Substitutions in a minibinder against a Streptomyces laurentii glycosyl hydrolase

The target was a family 25 glycosyl hydrolase from Streptomyces laurentii, possibly a single domain of it.

Target sequence: MLKRAMRVGTTVVLATAATLTLGGPAEAGTGQEICYQAHVQDRGWLPWVCNGAWAGTRGEGKNLEALRVTTNYGEICLRAHRSRYGWDSTEQCAKPGKTVQIGTEGMNVPIEAIEYVERPGGSGGYVFSTAHLRDKGDVPHYRTSTYHTGWNYYARLGTTGEARPMEAVRFNWS

Starting 73-residue minibinder: MTNDEREAAMRRQLAEAEELLRGFPDSPEARFLYANIRFILDMFPEMDPETAFEVFQDGYREFMDAIREAARQ

Here is the predicted structure of the unmutated complex.
């Protein structure tokens, strides 16, 4: 299965068929992976990237507007804080076989912050992240004092109340 | 504080945290919080130093709180 830049409705040549046959989703125990795709101001959707690679652009002054996320093993729940709209009211939870989106394309609305949590159900591992912020450079996520079952804390990436767009992000499931 | 001083302080704190964590091998919370501050220090050379330092200090405080809670059992 092709992971990067995959479109819904894979090419005729690509067979999940195969059931998935040969290069299917990673098996448990082969390493956890998070993949994500950025929608960037004036660029549209950029190719999918995974684990530690930057999604979006840096040093170009272009806003991250939306992000699609999928995983090969665990579950991650995310919501965006968007300019003018604030925090999304509900989380979007990605897991194997389920791609989700936060933010919106085509509305010229930047994402300013992302809140997320791993939902391990006993799976383990942590998702670390970094963002490139307008006029601030690269910053790490921080964990809030709110935790979930399995002792995972919610993380926040980016800022709120500062009118500061996020330009690029990276996530790593370790 | 200079960036060298920030990094040196965080390295000392991380070393202390690592030693404390050895005393609580069955605390998943402490392990998680340790991994979090280690990540921040590993990435520190690439980041805004004031922000990374502040986030590290908050995480270190949370780690220490988790250790104290584990010790009360």
């Amino acid at each position: 299965m092709l992971k990067r830049a995959m479109r819904v409705g894979t090419t005729v040549v690509l067979a999940t068929a195969a059931t998935l046959t040969l290069g299917g989703p990673a098996e448990a125990g082969t390493g956890q992976e998070i993949c994500y795709q950025a929608h960037v101001q004036d660029r549209g959707w950029l190719p999918w990237v995974c684990n530690g690679a930057w999604a979006g652009t840096r040093g170009e002054g272009k806003n991250l507007e939306a992000l699609r996320v999928t995983t090969n093993y665990g579950e991650i729940c995310l919501r965006a804080h968007r300019s003018r709209y604030g925090w999304d009211s509900t989380e979007q939870c990605a897991k194997p076989g389920k791609t989700v989106q936060i933010g919106t394309e085509g509305m010229n609305v930047p994402i300013e912050a992302i809140e997320y949590v791993e939902r391990p159900g006993g799976s383990g591992g942590y998702v670390f992240s970094t963002a490139h912020l307008r006029d601030k450079g690269d910053v790490p996520h921080y964990r809030t004092s709110t935790y979930h079952t399995g002792w995972n804390y919610y993380a926040r990436l980016g800022t709120t109340g500062e009118a500061r767009p996020m330009e690029a992000v990276r996530f790593n499931w370790s | 504080m200079t960036n060298d001083e920030r990094e040196a302080a965080m390295r000392r704190q991380l070393a202390e945290a690592e030693e404390l964590l050895r005393g609580f091998p069955d605390s998943p919370e402490a392990r998680f919080l340790y991994a979090n501050i280690r990540f921040i220090l590993d990435m520190f050379p690439e980041m805004d130093p004031e922000t990374a330092f502040e986030v590290f200090q908050d995480g270190y405080r949370e780690f220490m709180d988790a250790i104290r809670e584990a010790a009360r059992q």

All structures and binding outcomes here are computer predictions, not measurements.

Round 1. N36S replaced the binder's Asn36, in helix 2, which hydrogen-bonded to the target's His141. Given N36S, the model expected greatly diminished binding. No reliable bound arrangement emerged; serine may have been too short to reach the histidine.

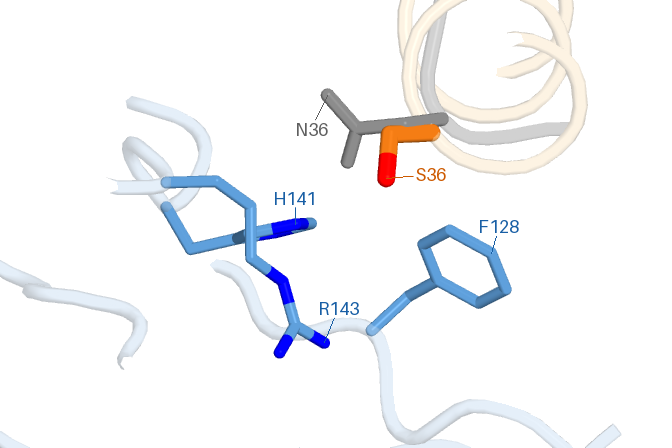
N36S beside the target's Phe128, His141 and Arg143, with the old side chain gray, the new one orange and target residues blue. In every panel, a dashed line is a polar contact in that particular model; only those that persist from model to model count as bonds in the text.

Round 2. F39Y changed Phe39 in helix 2, which lay against the target's Phe128 and His141. Compared with the starting design, it was predicted to enhance affinity, and it was carried forward. Tyr39 kept those contacts, touched Ser129 and hydrogen-bonded to Thr130, while the binder's Glu62 gained a hydrogen bond to the target's Ser145. The hydroxyl probably added a polar anchor without sacrificing ring packing.

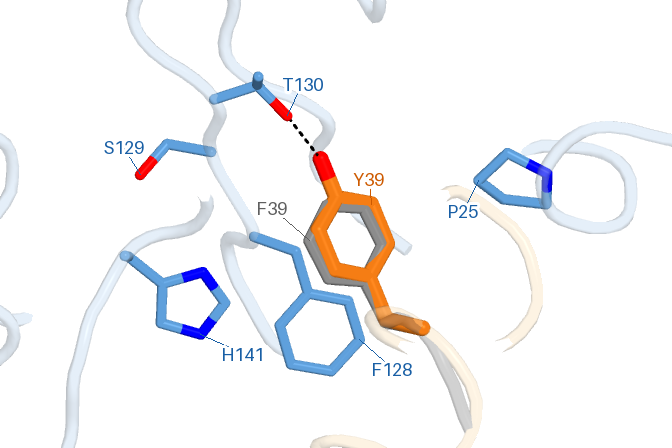
F39Y near the target's Phe128, Ser129, Thr130 and His141, with the old binder overlaid on the new pose.

Round 3. Y39K replaced that tyrosine, which touched the target's Phe128, Ser129, Thr130 and His141. With Y39K applied, binding was presumably much reduced. The model could not place the binder with confidence, suggesting that a flexible, charged chain was a poor stand-in for the ring.

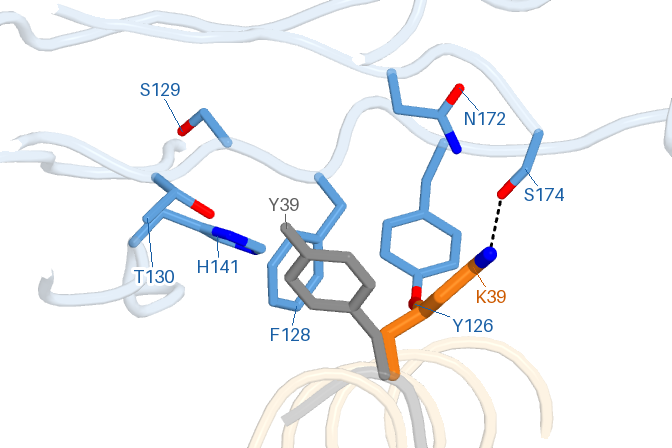
Y39K near the target's Phe128, Ser129, Thr130 and His141.

Round 4. N36V put a branched, nonpolar residue in place of the asparagine bonded to the target's His141. The variant showed far weaker predicted binding. Its placement was uncertain, and valine's inability to make a side-chain hydrogen bond was a plausible cause.

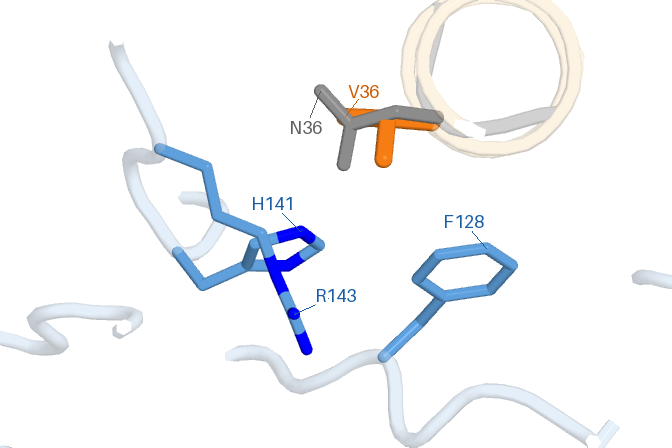
N36V overlaid on the earlier design's pose, near the target's Phe128, His141 and Arg143.

Round 5. Y39G removed the side chain that lay across the target's Phe128 and His141 and bonded to Thr130. The computed result for binding was a large loss relative to the best design so far. No dependable complex was found. Glycine offered nothing to pack with and may also have loosened helix 2.

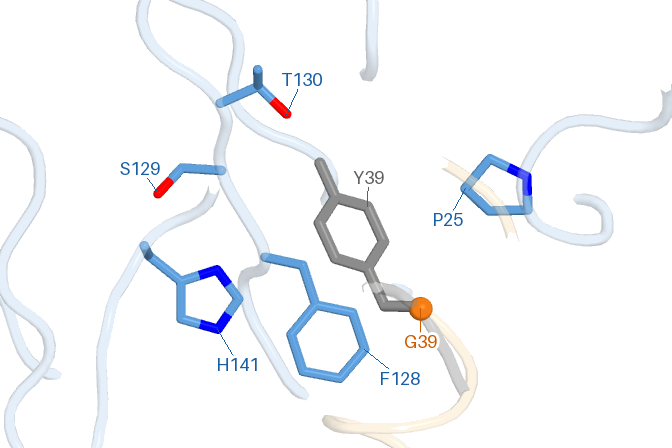
Y39G overlaid on the earlier design's pose, near the target's Phe128, Thr130 and His141.

Round 6. E62A shortened Glu62 in helix 3, which touched the target's Thr144 and hydrogen-bonded to the side chain and backbone of Ser145. It likely left complex formation about the same in the model, and was not kept. Ala62 made no lasting contact, the binder shifted, and its Tyr39 gained a hydrogen bond to the target's Ser129 backbone. The glutamate's bonds seemed dispensable, or were offset by the shift.

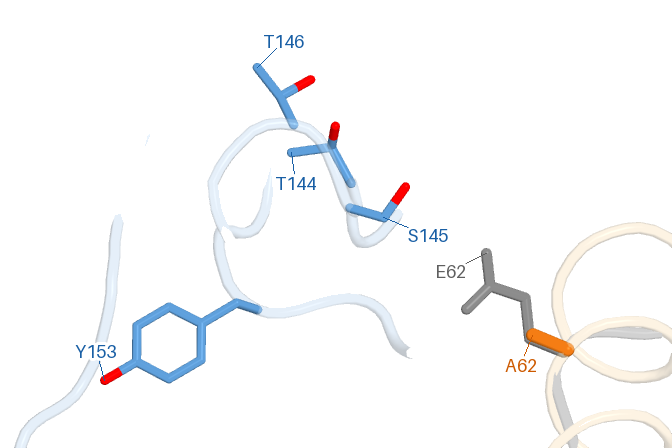
E62A near the target's Thr144 and Ser145.

Round 7. N36L exchanged the amide bonded to the target's His141 for a hydrocarbon of similar size. Given N36L, the model expected sharply diminished binding. Leu36 rested against the target's His141 and Arg143 without the hydrogen bond, and the binder's Leu33 and Glu62 lost contacts. Together with serine and valine, this suggested that the site needed both asparagine's reach and its polarity.

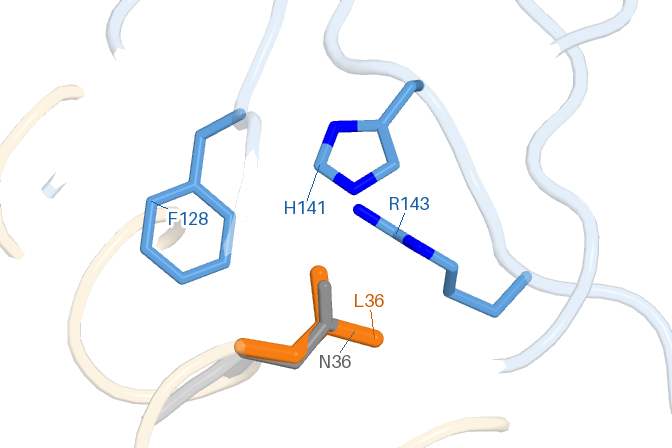
N36L near the target's Phe128, His141 and Arg143.

Round 8. R11V altered Arg11 in helix 1, which had no persistent contact with the target. Compared with the best design so far, it was predicted to roughly preserve affinity, and was not adopted. Val11 made no lasting contact either, which probably explained the indifference.

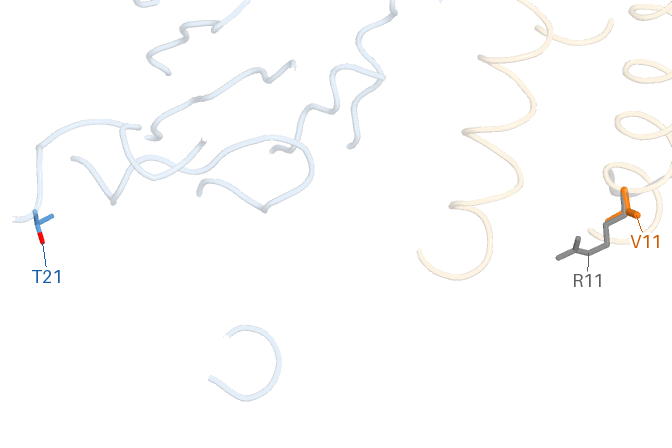
R11V with the target's Thr21.

Round 9. E29Q removed the charge from Glu29 in helix 2, which touched and hydrogen-bonded to the target's Tyr153. With E29Q applied, binding was presumably maintained, and Glu29 stayed. Gln29 lay against the target's Trp151 instead; the binder's Asn36 gained contact with Phe128, while its Glu62 let go of Ser145. This loop region appeared to accept alternative contacts.

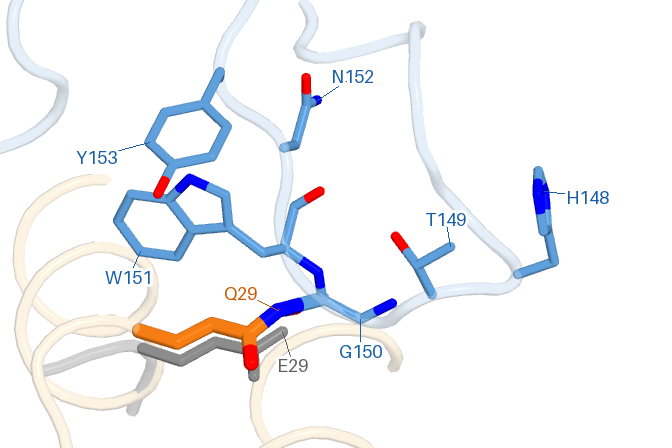
E29Q near the target's Trp151, Asn152 and Tyr153.

Round 10. Y39I put an aliphatic side chain where tyrosine met the target's Phe128, Thr130 and His141. The variant showed severely reduced binding in the prediction. The model settled on no trustworthy pose. Since phenylalanine had served here, the flat aromatic ring seemed to matter beyond hydrophobicity alone.

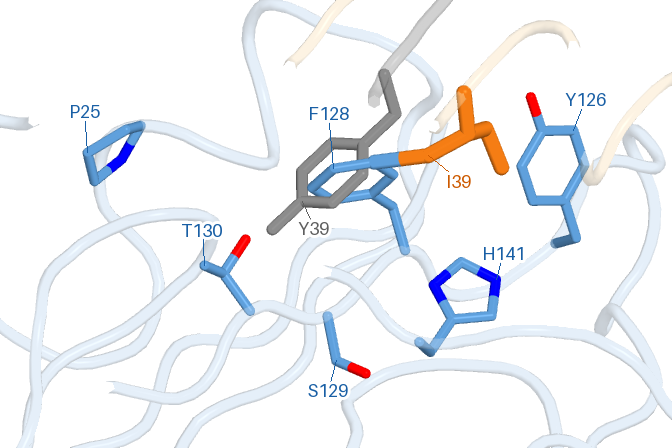
Y39I near the target's Phe128, Ser129, Thr130 and His141.

Round 11. M47F changed Met47, in the loop between helices 2 and 3, which leaned on the target's Asp138 and Pro140. For binding, the computed result was a loss relative to the best design so far. Phe47 kept both contacts and added Thr130 and Val139, but the binder's Tyr39 lost touch with the target's Ser129. The rigid ring may have fitted less well than methionine despite touching more.

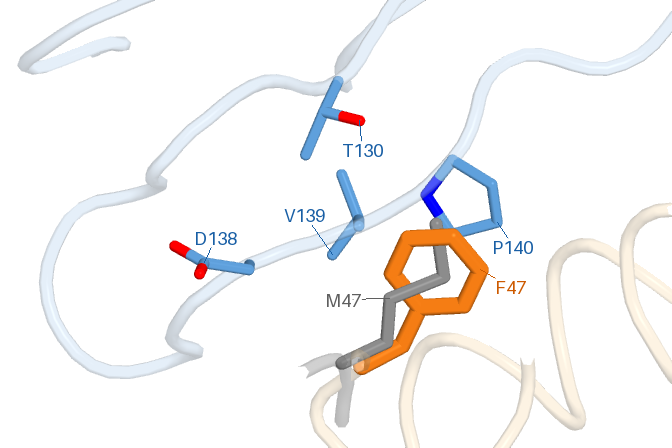
M47F near the target's Thr130, Asp138, Val139 and Pro140.

Round 12. D48Y replaced the loop residue Asp48, whose backbone hydrogen-bonded to the backbone of the target's Asp138. In the model it likely disfavored complex formation, and strongly. No credible pose was obtained. Tyrosine could in principle make the same backbone bond, so the contacts did not explain the loss; aspartate may have helped shape the loop.

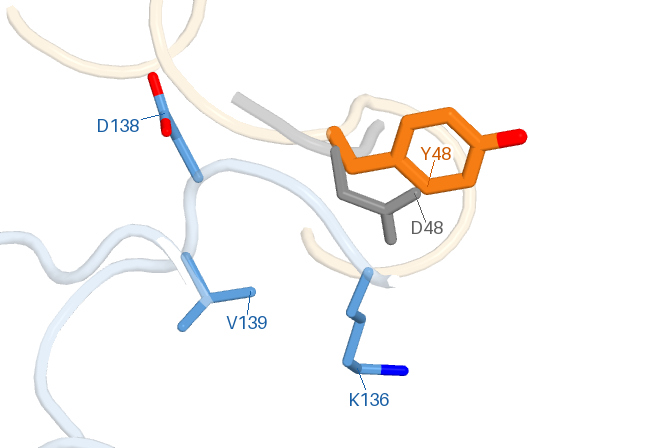
D48Y overlaid on the earlier design's pose, near the target's Lys136, Asp138 and Val139.

Round 13. M47N placed a short, polar residue where methionine met the target's Asp138 and Pro140. Given M47N, the model expected heavily diminished binding. Asn47 still touched both, plus Val139, and the binder's Tyr39 again lost Ser129. With phenylalanine's smaller setback, this suggested a preference for a nonpolar side chain, ideally a flexible one.

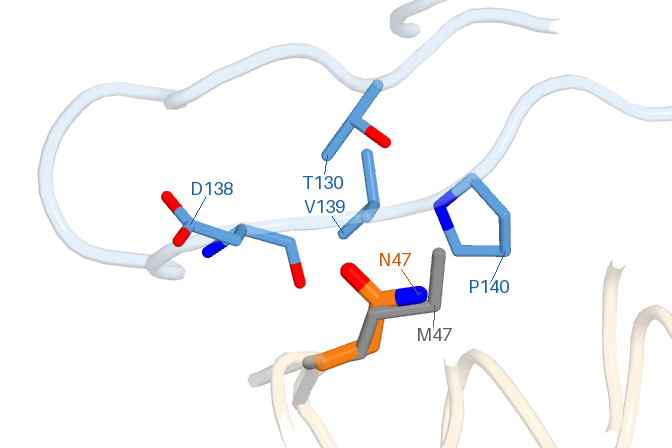
M47N near the target's Asp138, Val139 and Pro140.

Round 14. F32Y added a hydroxyl to Phe32 in helix 2, which nestled against the target's Tyr126, Arg143 and Tyr153. Compared with the best design so far, it was predicted to enhance affinity, and it was carried forward with F39Y. Tyr32 contacted Tyr126, Phe128 and Tyr153. The target's Arg143 now met the binder's Leu33 and formed a salt bridge with its Glu62, though some contacts elsewhere lapsed. Tyr32 showed no hydrogen bond to the target, so the gain may have come from this repacking.

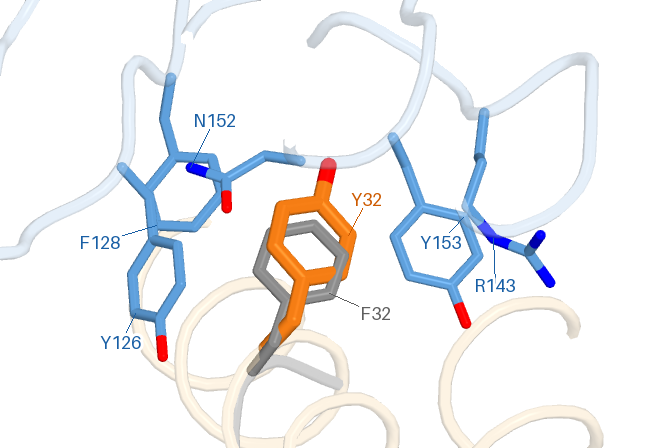
F32Y near the target's Tyr126, Phe128, Arg143 and Tyr153.

Round 15. A35I enlarged Ala35 in helix 2, which sat against the target's Tyr126 and Phe128. With A35I applied, binding was presumably reduced by a wide margin. Ile35 touched the same rings, but the binder's Tyr32, Tyr39 and Met47 lost contact with the target's Phe128, Ser129 and Thr130, respectively. The extra bulk probably wedged the helix away.

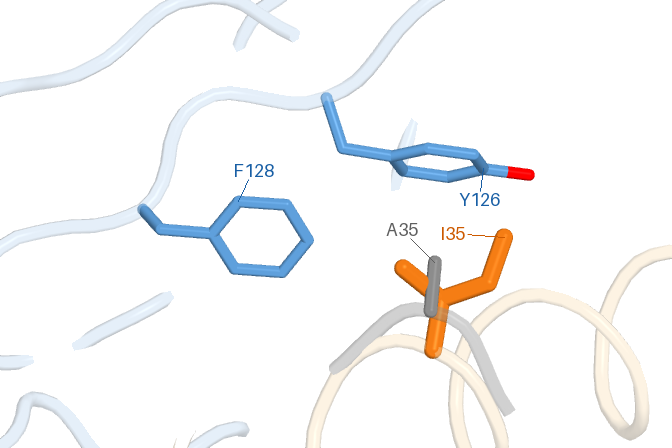
A35I against the target's Tyr126 and Phe128.

Round 16. E46W replaced Glu46, at the end of helix 2, which formed a salt bridge with the target's Arg170. The variant showed essentially unchanged predicted binding and was set aside. Trp46 only grazed the target's Asp138, suggesting that the lost bridge had contributed little.

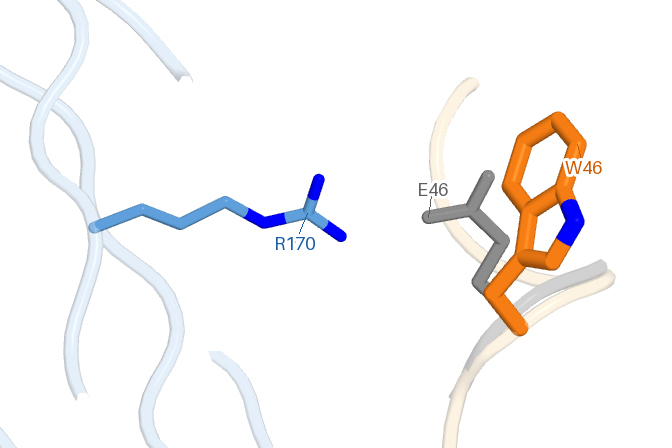
E46W near the target's Arg170.

Round 17. E46Q kept the shape of the glutamate paired with the target's Arg170 but removed its charge. The computed result for binding was near parity with the best design so far, which stood. Gln46 merely brushed the target's Asp138 and Arg170. The salt bridge again seemed optional, perhaps because water competed for it.

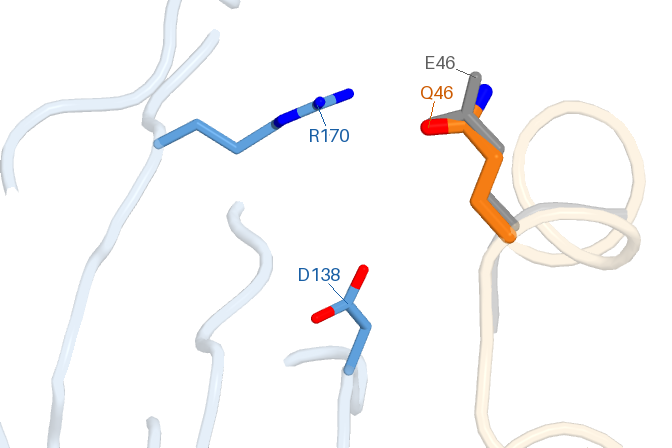
E46Q near the target's Asp138 and Arg170.

Round 18. E62W replaced Glu62, by now salt-bridged to the target's Arg143. It likely disfavored complex formation in the model. Trp62 spread over the target's Arg143, Thr144, Ser145 and Tyr153. The binder's Tyr32 gained a hydrogen bond to Arg143 but lost Phe128, and its Leu33 lost Arg143. Since alanine had been tolerated before F32Y, bulk may have mattered as much as the missing charge.

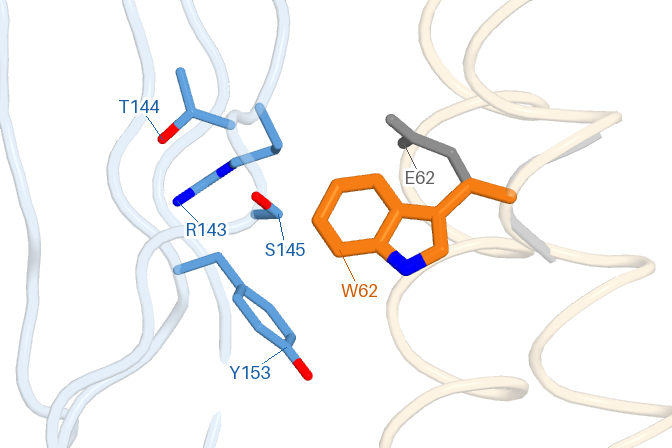
E62W near the target's Arg143, Thr144, Ser145 and Tyr153.

The best design overall was F32Y+F39Y, predicted to bind far better than the start, with a confidently modelled interface.

Final sequence: MTNDEREAAMRRQLAEAEELLRGFPDSPEARYLYANIRYILDMFPEMDPETAFEVFQDGYREFMDAIREAARQ

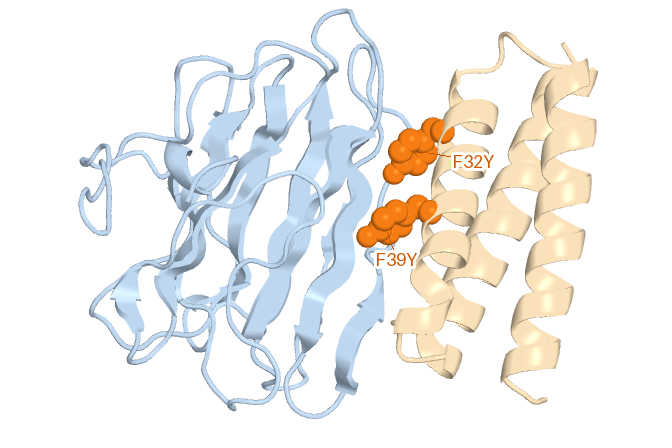
The final complex, with the target pale blue, the binder pale orange and the side chains changed by F32Y+F39Y as orange spheres.

The predictions favored a binder whose helix 2 lay closely over the target's Tyr126, Phe128 and His141. They preferred tyrosine at binder position 32, among the target's aromatic rings, and at 39, where it also hydrogen-bonded to Thr130. Between these, they favored a small alanine at 35 and asparagine at 36 to bond with His141. In the binder's loop, flexible, nonpolar Met47 and Asp48 suited the target stretch from Asp138 to Pro140. The binder's Leu33, Ile40, Thr51 and Val55 also made contact but were never varied, while positions 11, 29 and 46 tolerated the substitutions tried. The predictions argued against losing the ring at 39, replacing Asn36 or Met47, and adding bulk at 35, 48 or 62, even where a larger side chain touched more of the target.